Engineer: The site on this target, ribosomal RNA small subunit methyltransferase G from Actinomycetota, is a mostly helical patch, rich in alanine and glycine and bordered by charges. How does a binder grip a surface with so little side chain to hold?

The target is MKPLLKQYVAAVRGGPHGLFSRGDLERLDAHALDGAAGADALAERGVRSLVDIGSGGGVPGLPLAIEMPHAHVHLVESQGWKCEFLLACARALDLDSRVTVHQSRAEEAVAVIGRESLDAGVARAVAAPAIVAEYLSPFVRVGGTLLMWSTSAQAADLDPDPGRRRLGLGDVEVIAVESPLRDSAVLIAWPKIAPCDEAIPRRNGVAARKPLK

The starting design, a 93-residue minibinder, is SDEELRPAREFSLNLREGILDQDAEKFRAAFALAEEVIEAAEETGNPTLEKVAVVARSFLEGNGVDPNAPDFDPSDVLESAFSAFFLADKALR

Structure prediction before any mutation:
């Protein structure tokens, strides 16, 4: 494991309680490596800017920032105490010139970061892939990509139609990855092939309560 | 920041540089600076120094590590150094 990624793990252990569950803290090296596993897929797609929604304790965004030294990473987190950790962690790891922390809901962050201005949007363990796609798509430029951490089972259950046209997304690509957390790890990649519907993002919470059909 | 805060800013800086480089000499400096912060807080009564002095005292007392031992290993203080840096940096902002 890269030295700086080991330092990220130590930073989480030295940080406030509640960033990760007790069980996840016991496997924190594995979680950091799982987050870093997306870096090759993003680099192969020429990604130099990305948003991580629901960043929490910083996975996958901070591991990706470590693995992708030429990328700018936006961390979106609504809870202030988590944002304080993310900022302090980025400062401690000398990442603060290319990591930006936004205390915001994902829906509201689109206007601040810039609609369809980024190369990629990423998320891990936030919600079902279809819901996450609605959260991420308005950040991502045409020609960019969404990348979601998932399992083979969850990827197989994706509805091929739910809102994809309104989100400007093309056909899903499922990428098998090695993960120390589980055997069936995949990344779900959605190419952004057209602009997102102007009505997206909808008001706070609507994506989760009334997913696109 | 004022000259009164210099020991606290140097404490925070040496913690950060010790973390980044895993540098025993930077951590040794941070231990010495922790003592300076405590002393400066007592002498001046500066509220920001008093907050950092709480952090500095915890850092000195909580490690069980002698930084001047010939076998001092920076990795033994890494988590506590992060904790101290996070709290000191917050107090200084």

Analyst: It approaches with helices 1 and 4. All structures and binding outcomes here are computed, not measured.

Engineer: Take F85M/F86Y/L87Y, on helix 4. The binder's Phe85 touches target Ala92, Phe86 covers target Ala11, Gly14, Gly15, Phe85, Ala88 and Cys89, and Leu87 has no lasting contact. What happens?

Analyst: The mutant is predicted to be beneficial and becomes the parent, the design to beat. Met85 keeps target Ala92, Tyr86 lies against target Pro16, Phe85 and Ala88, and Tyr87 grazes the target's Gly14–Pro16 stretch. Binder Phe82 takes over the patch Phe86 covered, and binder Ser83 hydrogen-bonds to the backbone of target Gly14. Binder Arg93 pairs with target Glu84, while binder Asp89 loses target Arg91. The helix seems to reseat, but no single substitution can take the credit.

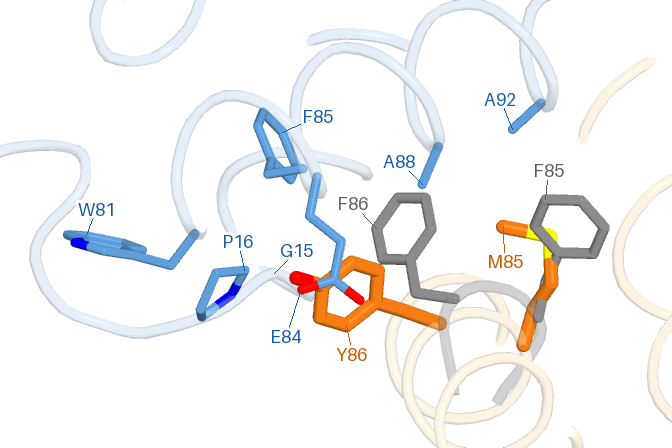
F86Y and F85M near target Pro16, Phe85, Ala88 and Ala92, with old side chains gray, new ones orange and target residues blue. The close-ups each come from a single predicted structure, whose polar contacts are dashed; the description keeps to bonds found in a majority of the models.

Engineer: What about Y87S? Tyr87 only skims target Gly14, Gly15 and Pro16.

Analyst: That mutant is less likely to bind, by the model, so Tyr87 stays. Ser87 makes no persistent contact. Even light cover from a ring may help at this edge.

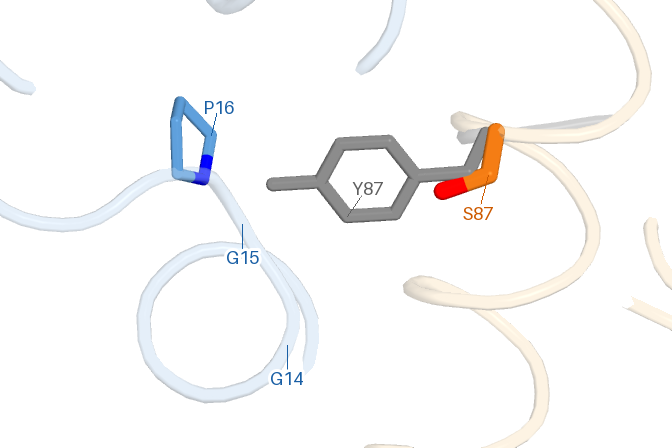
Y87S beside target Gly14, Gly15 and Pro16.

Engineer: And R16N/F82Y/M85I? Arg16 hydrogen-bonds to the backbone of target Arg91, Met85 touches target Ala92, and Phe82 sits among target Ala11, Gly14, Gly15, Phe85, Ala88, Cys89 and Ala92.

Analyst: The combination is predicted to be strongly deleterious, and the parent stands. The model cannot place this binder reliably. A hydroxyl in Phe82's largely nonpolar niche could be costly, though the other substitutions may also matter.

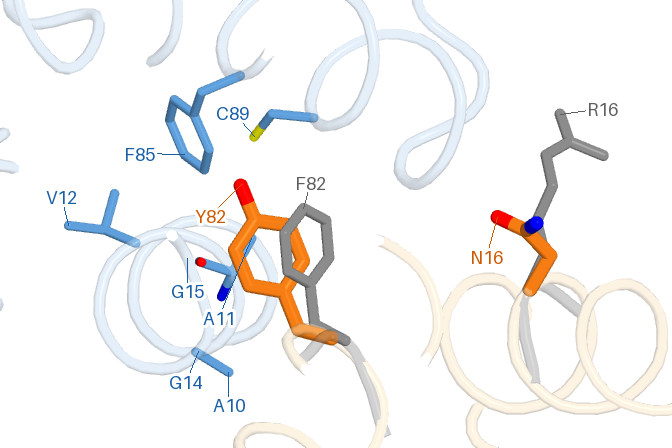
F82Y and R16N laid onto the parent's pose, with target Ala11, Gly14, Phe85 and Cys89.

Engineer: On helix 1, Leu20 rests against target Leu93 and Asp94. How does L20S fare?

Analyst: By the model it is far more likely to bind, and it is the new parent. Ser20 hydrogen-bonds to the backbone of target Ala92, including a main-chain-to-main-chain bond. Binder Ile19 now touches Ala92 too, though it loses its bond to target Gln7. A small polar residue probably lets the binder approach the end of this target helix, where backbone carbonyls are available.

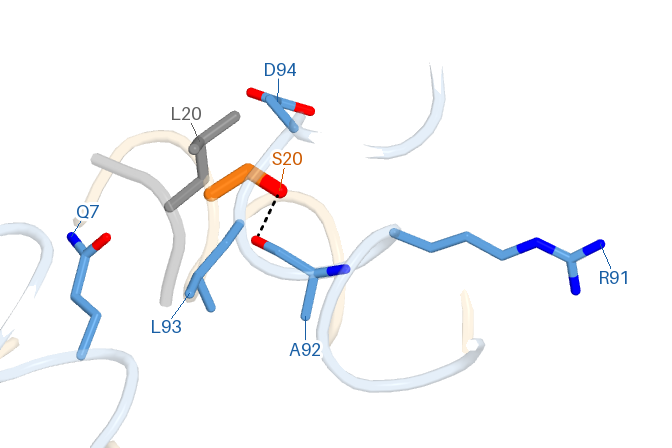
L20S near target Ala92, Leu93 and Asp94.

Engineer: In D21K/Q22F, the binder's Asp21 starts near the like-charged target Asp94, and Gln22 brushes target Gln7. What follows?

Analyst: The pair is predicted to be beneficial and is carried forward. Lys21 finds no stable partner, and Phe22 still only brushes Gln7. Binder Ile19 regains its backbone bond to Gln7, and binder Leu78 meets target Gln7 and Ala10, while Ser20 keeps only its main-chain bond to Ala92. Relief of charge repulsion is plausible, but neither substitution is tested alone.

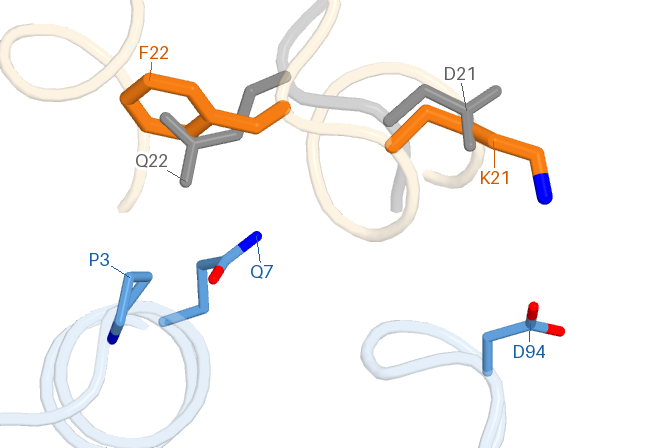
Q22F and D21K with target Pro3, Gln7 and Asp94.

Engineer: Glu79 lies against target Arg13. What does E79R do?

Analyst: It is predicted to be neutral, so Glu79 remains. Arg79 still lies along Arg13 and adds a hydrogen bond to its backbone. Since reversing the charge changes so little, this contact probably depends little on charge pairing.

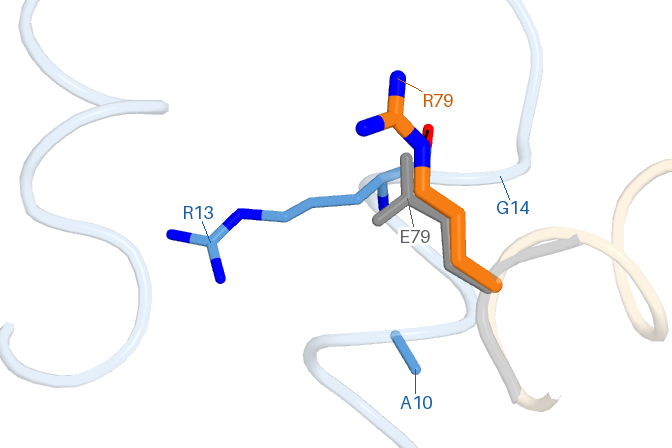
E79R beside target Ala10, Arg13 and Gly14.

Engineer: And L78F/E79K? Leu78 touches target Gln7 and Ala10, and Glu79 touches target Arg13.

Analyst: This mutant is less likely to bind, by the model, and is set aside. Lys79 keeps Arg13, while Phe78 keeps Gln7 but loses Ala10. Given that arginine is tolerated at 79, a poorly fitting ring at 78 is the likelier cause, though it is not isolated.

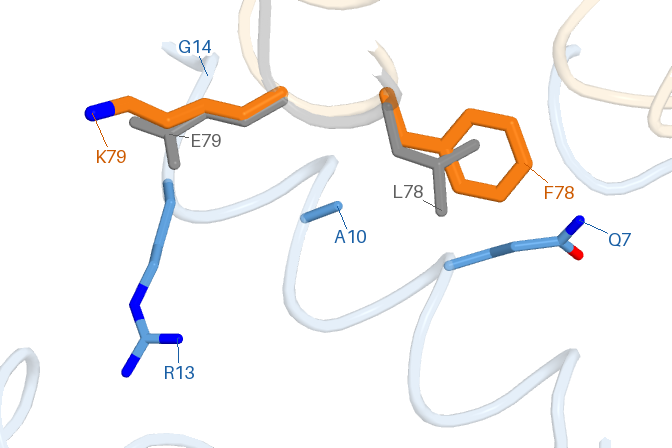
E79K and L78F near target Gln7, Ala10 and Arg13.

Engineer: I19L/L78F/E79L changes those two positions along with Ile19, which touches target Ala92 and bonds through its backbone to target Gln7. Where does that lead?

Analyst: It is predicted to be severely deleterious, leaving the parent in place. No dependable binding geometry emerges. Phe78 recurs here, but either new leucine could also disturb the fit.

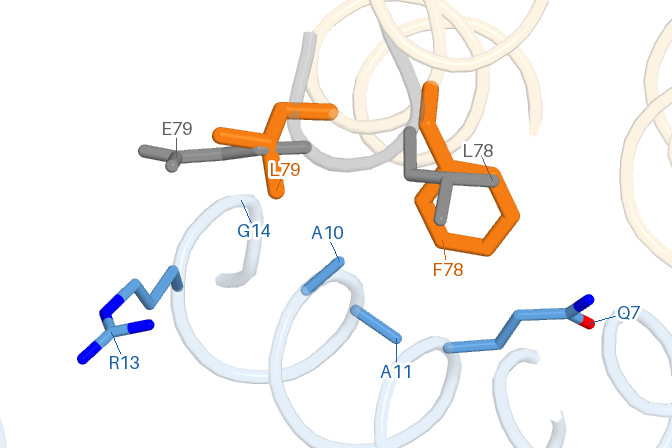
L78F and E79L with target Gln7, Ala10, Ala11 and Arg13.

Engineer: Consider S20T/E79L/Y86L. Ser20 has its main-chain bond to target Ala92, Glu79 meets target Arg13, and Tyr86 contacts target Pro16, Phe85 and Ala88.

Analyst: The model makes this mutant far less likely to bind, so it is dropped. Its position on the target is uncertain. Threonine may crowd the close approach at 20, or leucine may cover too little at 86, but the effects cannot be separated.

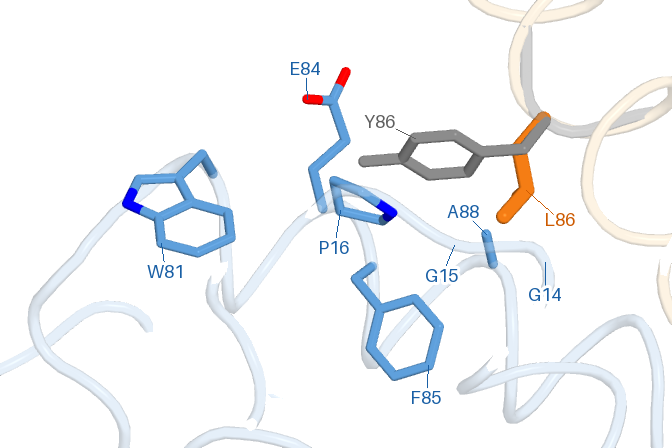
Y86L laid onto the parent's pose, near target Pro16, Phe85 and Ala88.

Engineer: What about E79P/Y86F, starting from those same contacts at Glu79 and Tyr86?

Analyst: Together they are predicted to be neutral, and the parent is retained. Pro79 touches target Ala10 and Arg13, and Phe86 keeps the tyrosine's partners while adding target Glu84. Binder Arg16 and Ser20 also gain polar contacts, without a net benefit. The hydroxyl at 86 looks dispensable, unless the substitutions offset each other.

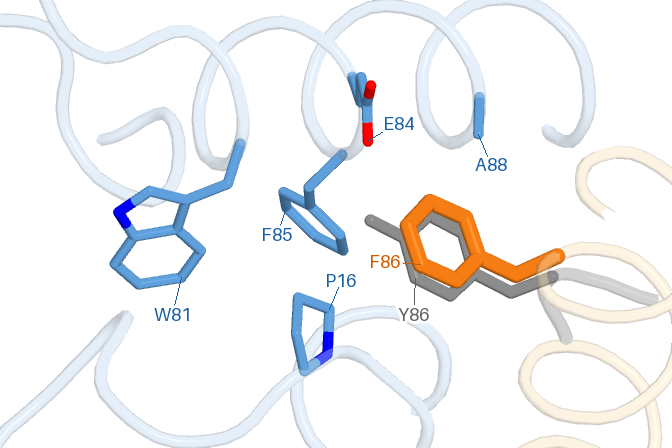
Y86F among target Pro16, Glu84, Phe85 and Ala88.

Engineer: F22L/F82D replaces Phe22, which grazes target Gln7, and Phe82, in its niche of target alanines and glycines. What is the prediction?

Analyst: It is predicted to be strongly deleterious and is not kept. The model settles on no trustworthy complex. Aspartate at 82 would remove a broad nonpolar face and bury a charge, the likeliest explanation, although Leu22 may contribute.

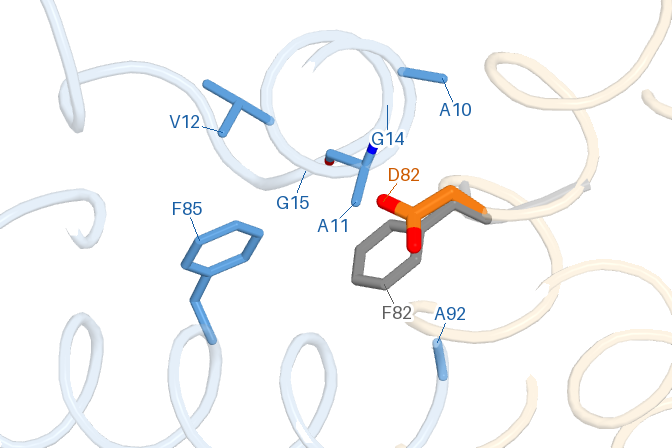
F82D laid onto the parent's pose, with target Ala11, Gly14, Gly15, Phe85 and Ala92.

Engineer: And F22V/Y86I? Phe22 again starts at the edge of target Gln7, and Tyr86 against target Pro16, Phe85 and Ala88.

Analyst: That mutant is much less likely to bind, by the model, so both rings stay. Val22 sits against Gln7, but Ile86 only skims the tyrosine's partners and target Gly15. Binder Phe82 and Ser83 lose their packing and hydrogen bond, respectively, to target Gly14. The ring at 86 may help seat this whole stretch of helix.

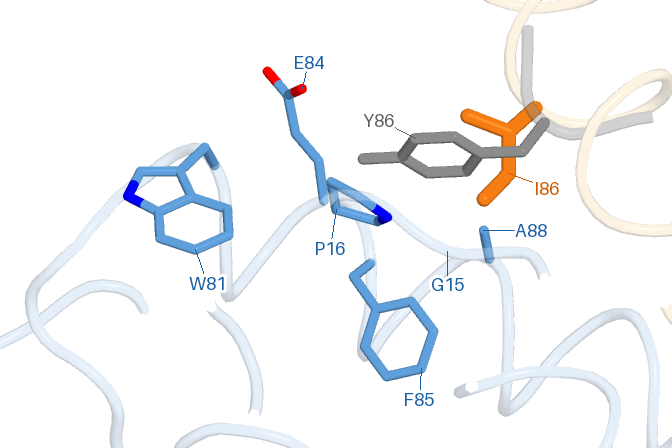
Y86I near target Gly15, Pro16, Phe85 and Ala88.

Engineer: Ser83 touches target Gly14 and bonds to its backbone, while Lys90 forms a salt bridge with target Glu84. How does S83V/K90R do?

Analyst: It is predicted to be highly deleterious, and the parent holds. Arg90 preserves the salt bridge, but Val83 touches Gly14 without the hydrogen bond. Binder Phe82 loses target Gly14 and Gly15, and binder Tyr86 loses target Phe85. Valine is the likelier culprit, since it lacks a hydroxyl and its branch may push the helix away.

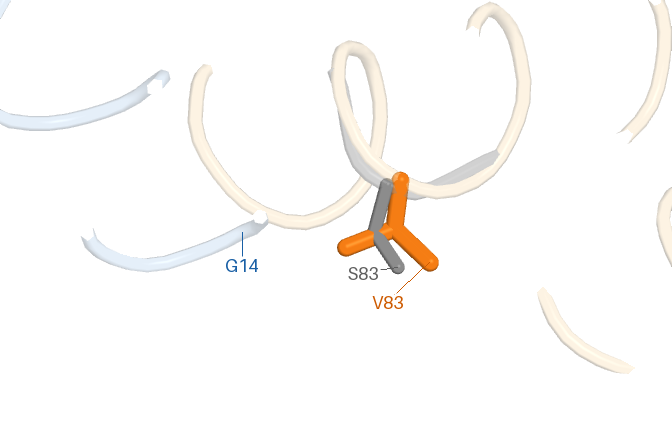
S83V against target Gly14.

Engineer: What about F82I/Y86A/Y87E? Phe82 fills its niche, Tyr86 meets target Pro16, Phe85 and Ala88, and Tyr87 skims the target's Gly14–Pro16 stretch.

Analyst: By the model, this mutant is far less likely to bind, and it is discarded. No convincing docked arrangement remains. Losing these rings together probably strips away much of the nonpolar contact surface.

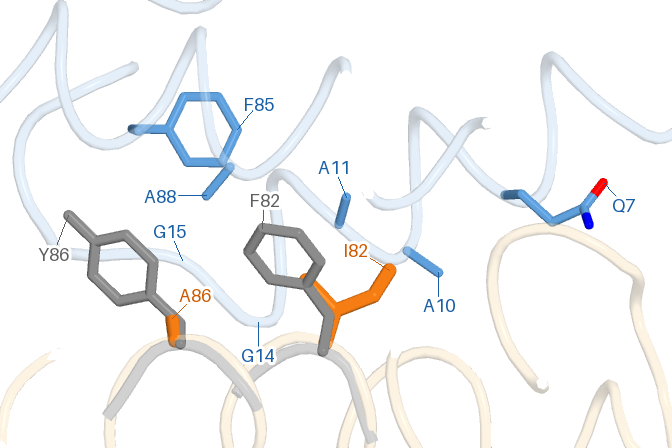
F82I and Y86A laid onto the parent's pose, with target Ala11, Gly14, Phe85 and Ala88.

Engineer: In R16H/Y86L, Arg16 starts against target Arg91, and Tyr86 against target Pro16, Phe85 and Ala88. What happens?

Analyst: The pair is predicted to be strongly deleterious, so neither is adopted. His16 touches target Ala92 and hydrogen-bonds to target Asp94 and the Arg91 backbone. Leu86, however, only brushes target Gly15, Pro16 and Ala88, and loses target Phe85. That echoes isoleucine and suggests a need for an aromatic at 86, though each such mutant carries other changes.

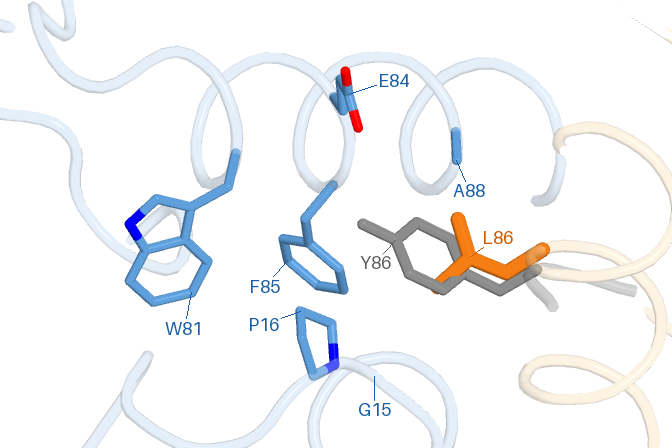
Y86L near target Gly15, Pro16, Phe85 and Ala88.

Engineer: And E79W, replacing the glutamate that lies along target Arg13?

Analyst: It is less likely to bind, by the model, and Glu79 stays. Trp79 touches target Arg13 and Gly14, and binder Ser20 gains a hydrogen bond to target Asp94. These contacts do not explain the decline.

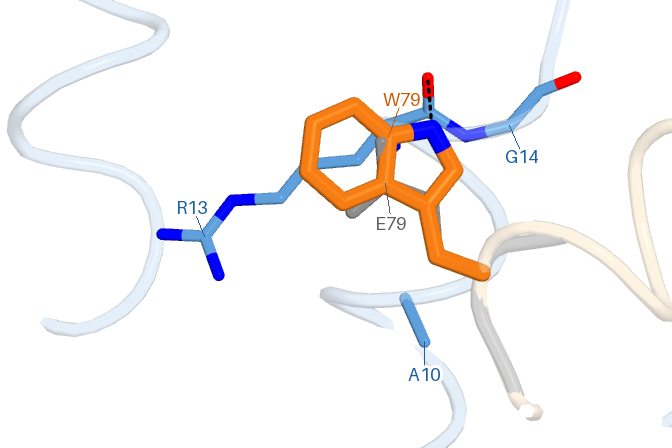
E79W beside target Ala10, Arg13 and Gly14.

Engineer: Which design comes out best overall?

Analyst: The one carrying L20S/D21K/Q22F/F85M/F86Y/L87Y. By the model, it is far more likely to bind than the start, and its interface is confidently predicted.

Its sequence is SDEELRPAREFSLNLREGISKFDAEKFRAAFALAEEVIEAAEETGNPTLEKVAVVARSFLEGNGVDPNAPDFDPSDVLESAFSAMYYADKALR

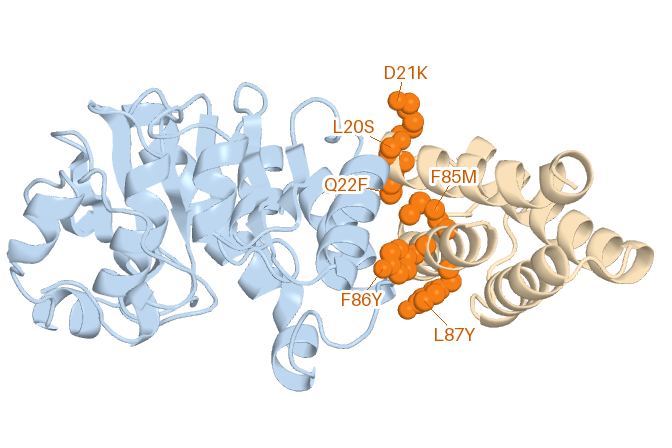
The whole final complex, with the target pale blue, the binder pale orange and side chains that differ from the start as orange spheres.

Engineer: So what does this target want from a binder?

Analyst: The predictions favor flat rings over its alanines and glycines, with small polar residues where its backbone is exposed. On the binder, that means phenylalanine at 82 in the central niche, tyrosine or phenylalanine at 86 against target Pro16, Phe85 and Ala88, and tyrosine at 87 along the loop. Serine suits 20, by target Ala92, and 83, by target Gly14. The best design also keeps Ile19 and Leu78 near target Gln7, Met85 on Ala92, and Lys90 and Arg93 paired with Glu84.

The predictions argue against leucine at 20, serine at 87 and tryptophan at the otherwise fairly tolerant 79. With less certainty, because the changes come in groups, they disfavor polar groups at 82, aliphatic residues at 86, valine at 83, phenylalanine at 78 and an acid at 21 facing target Asp94.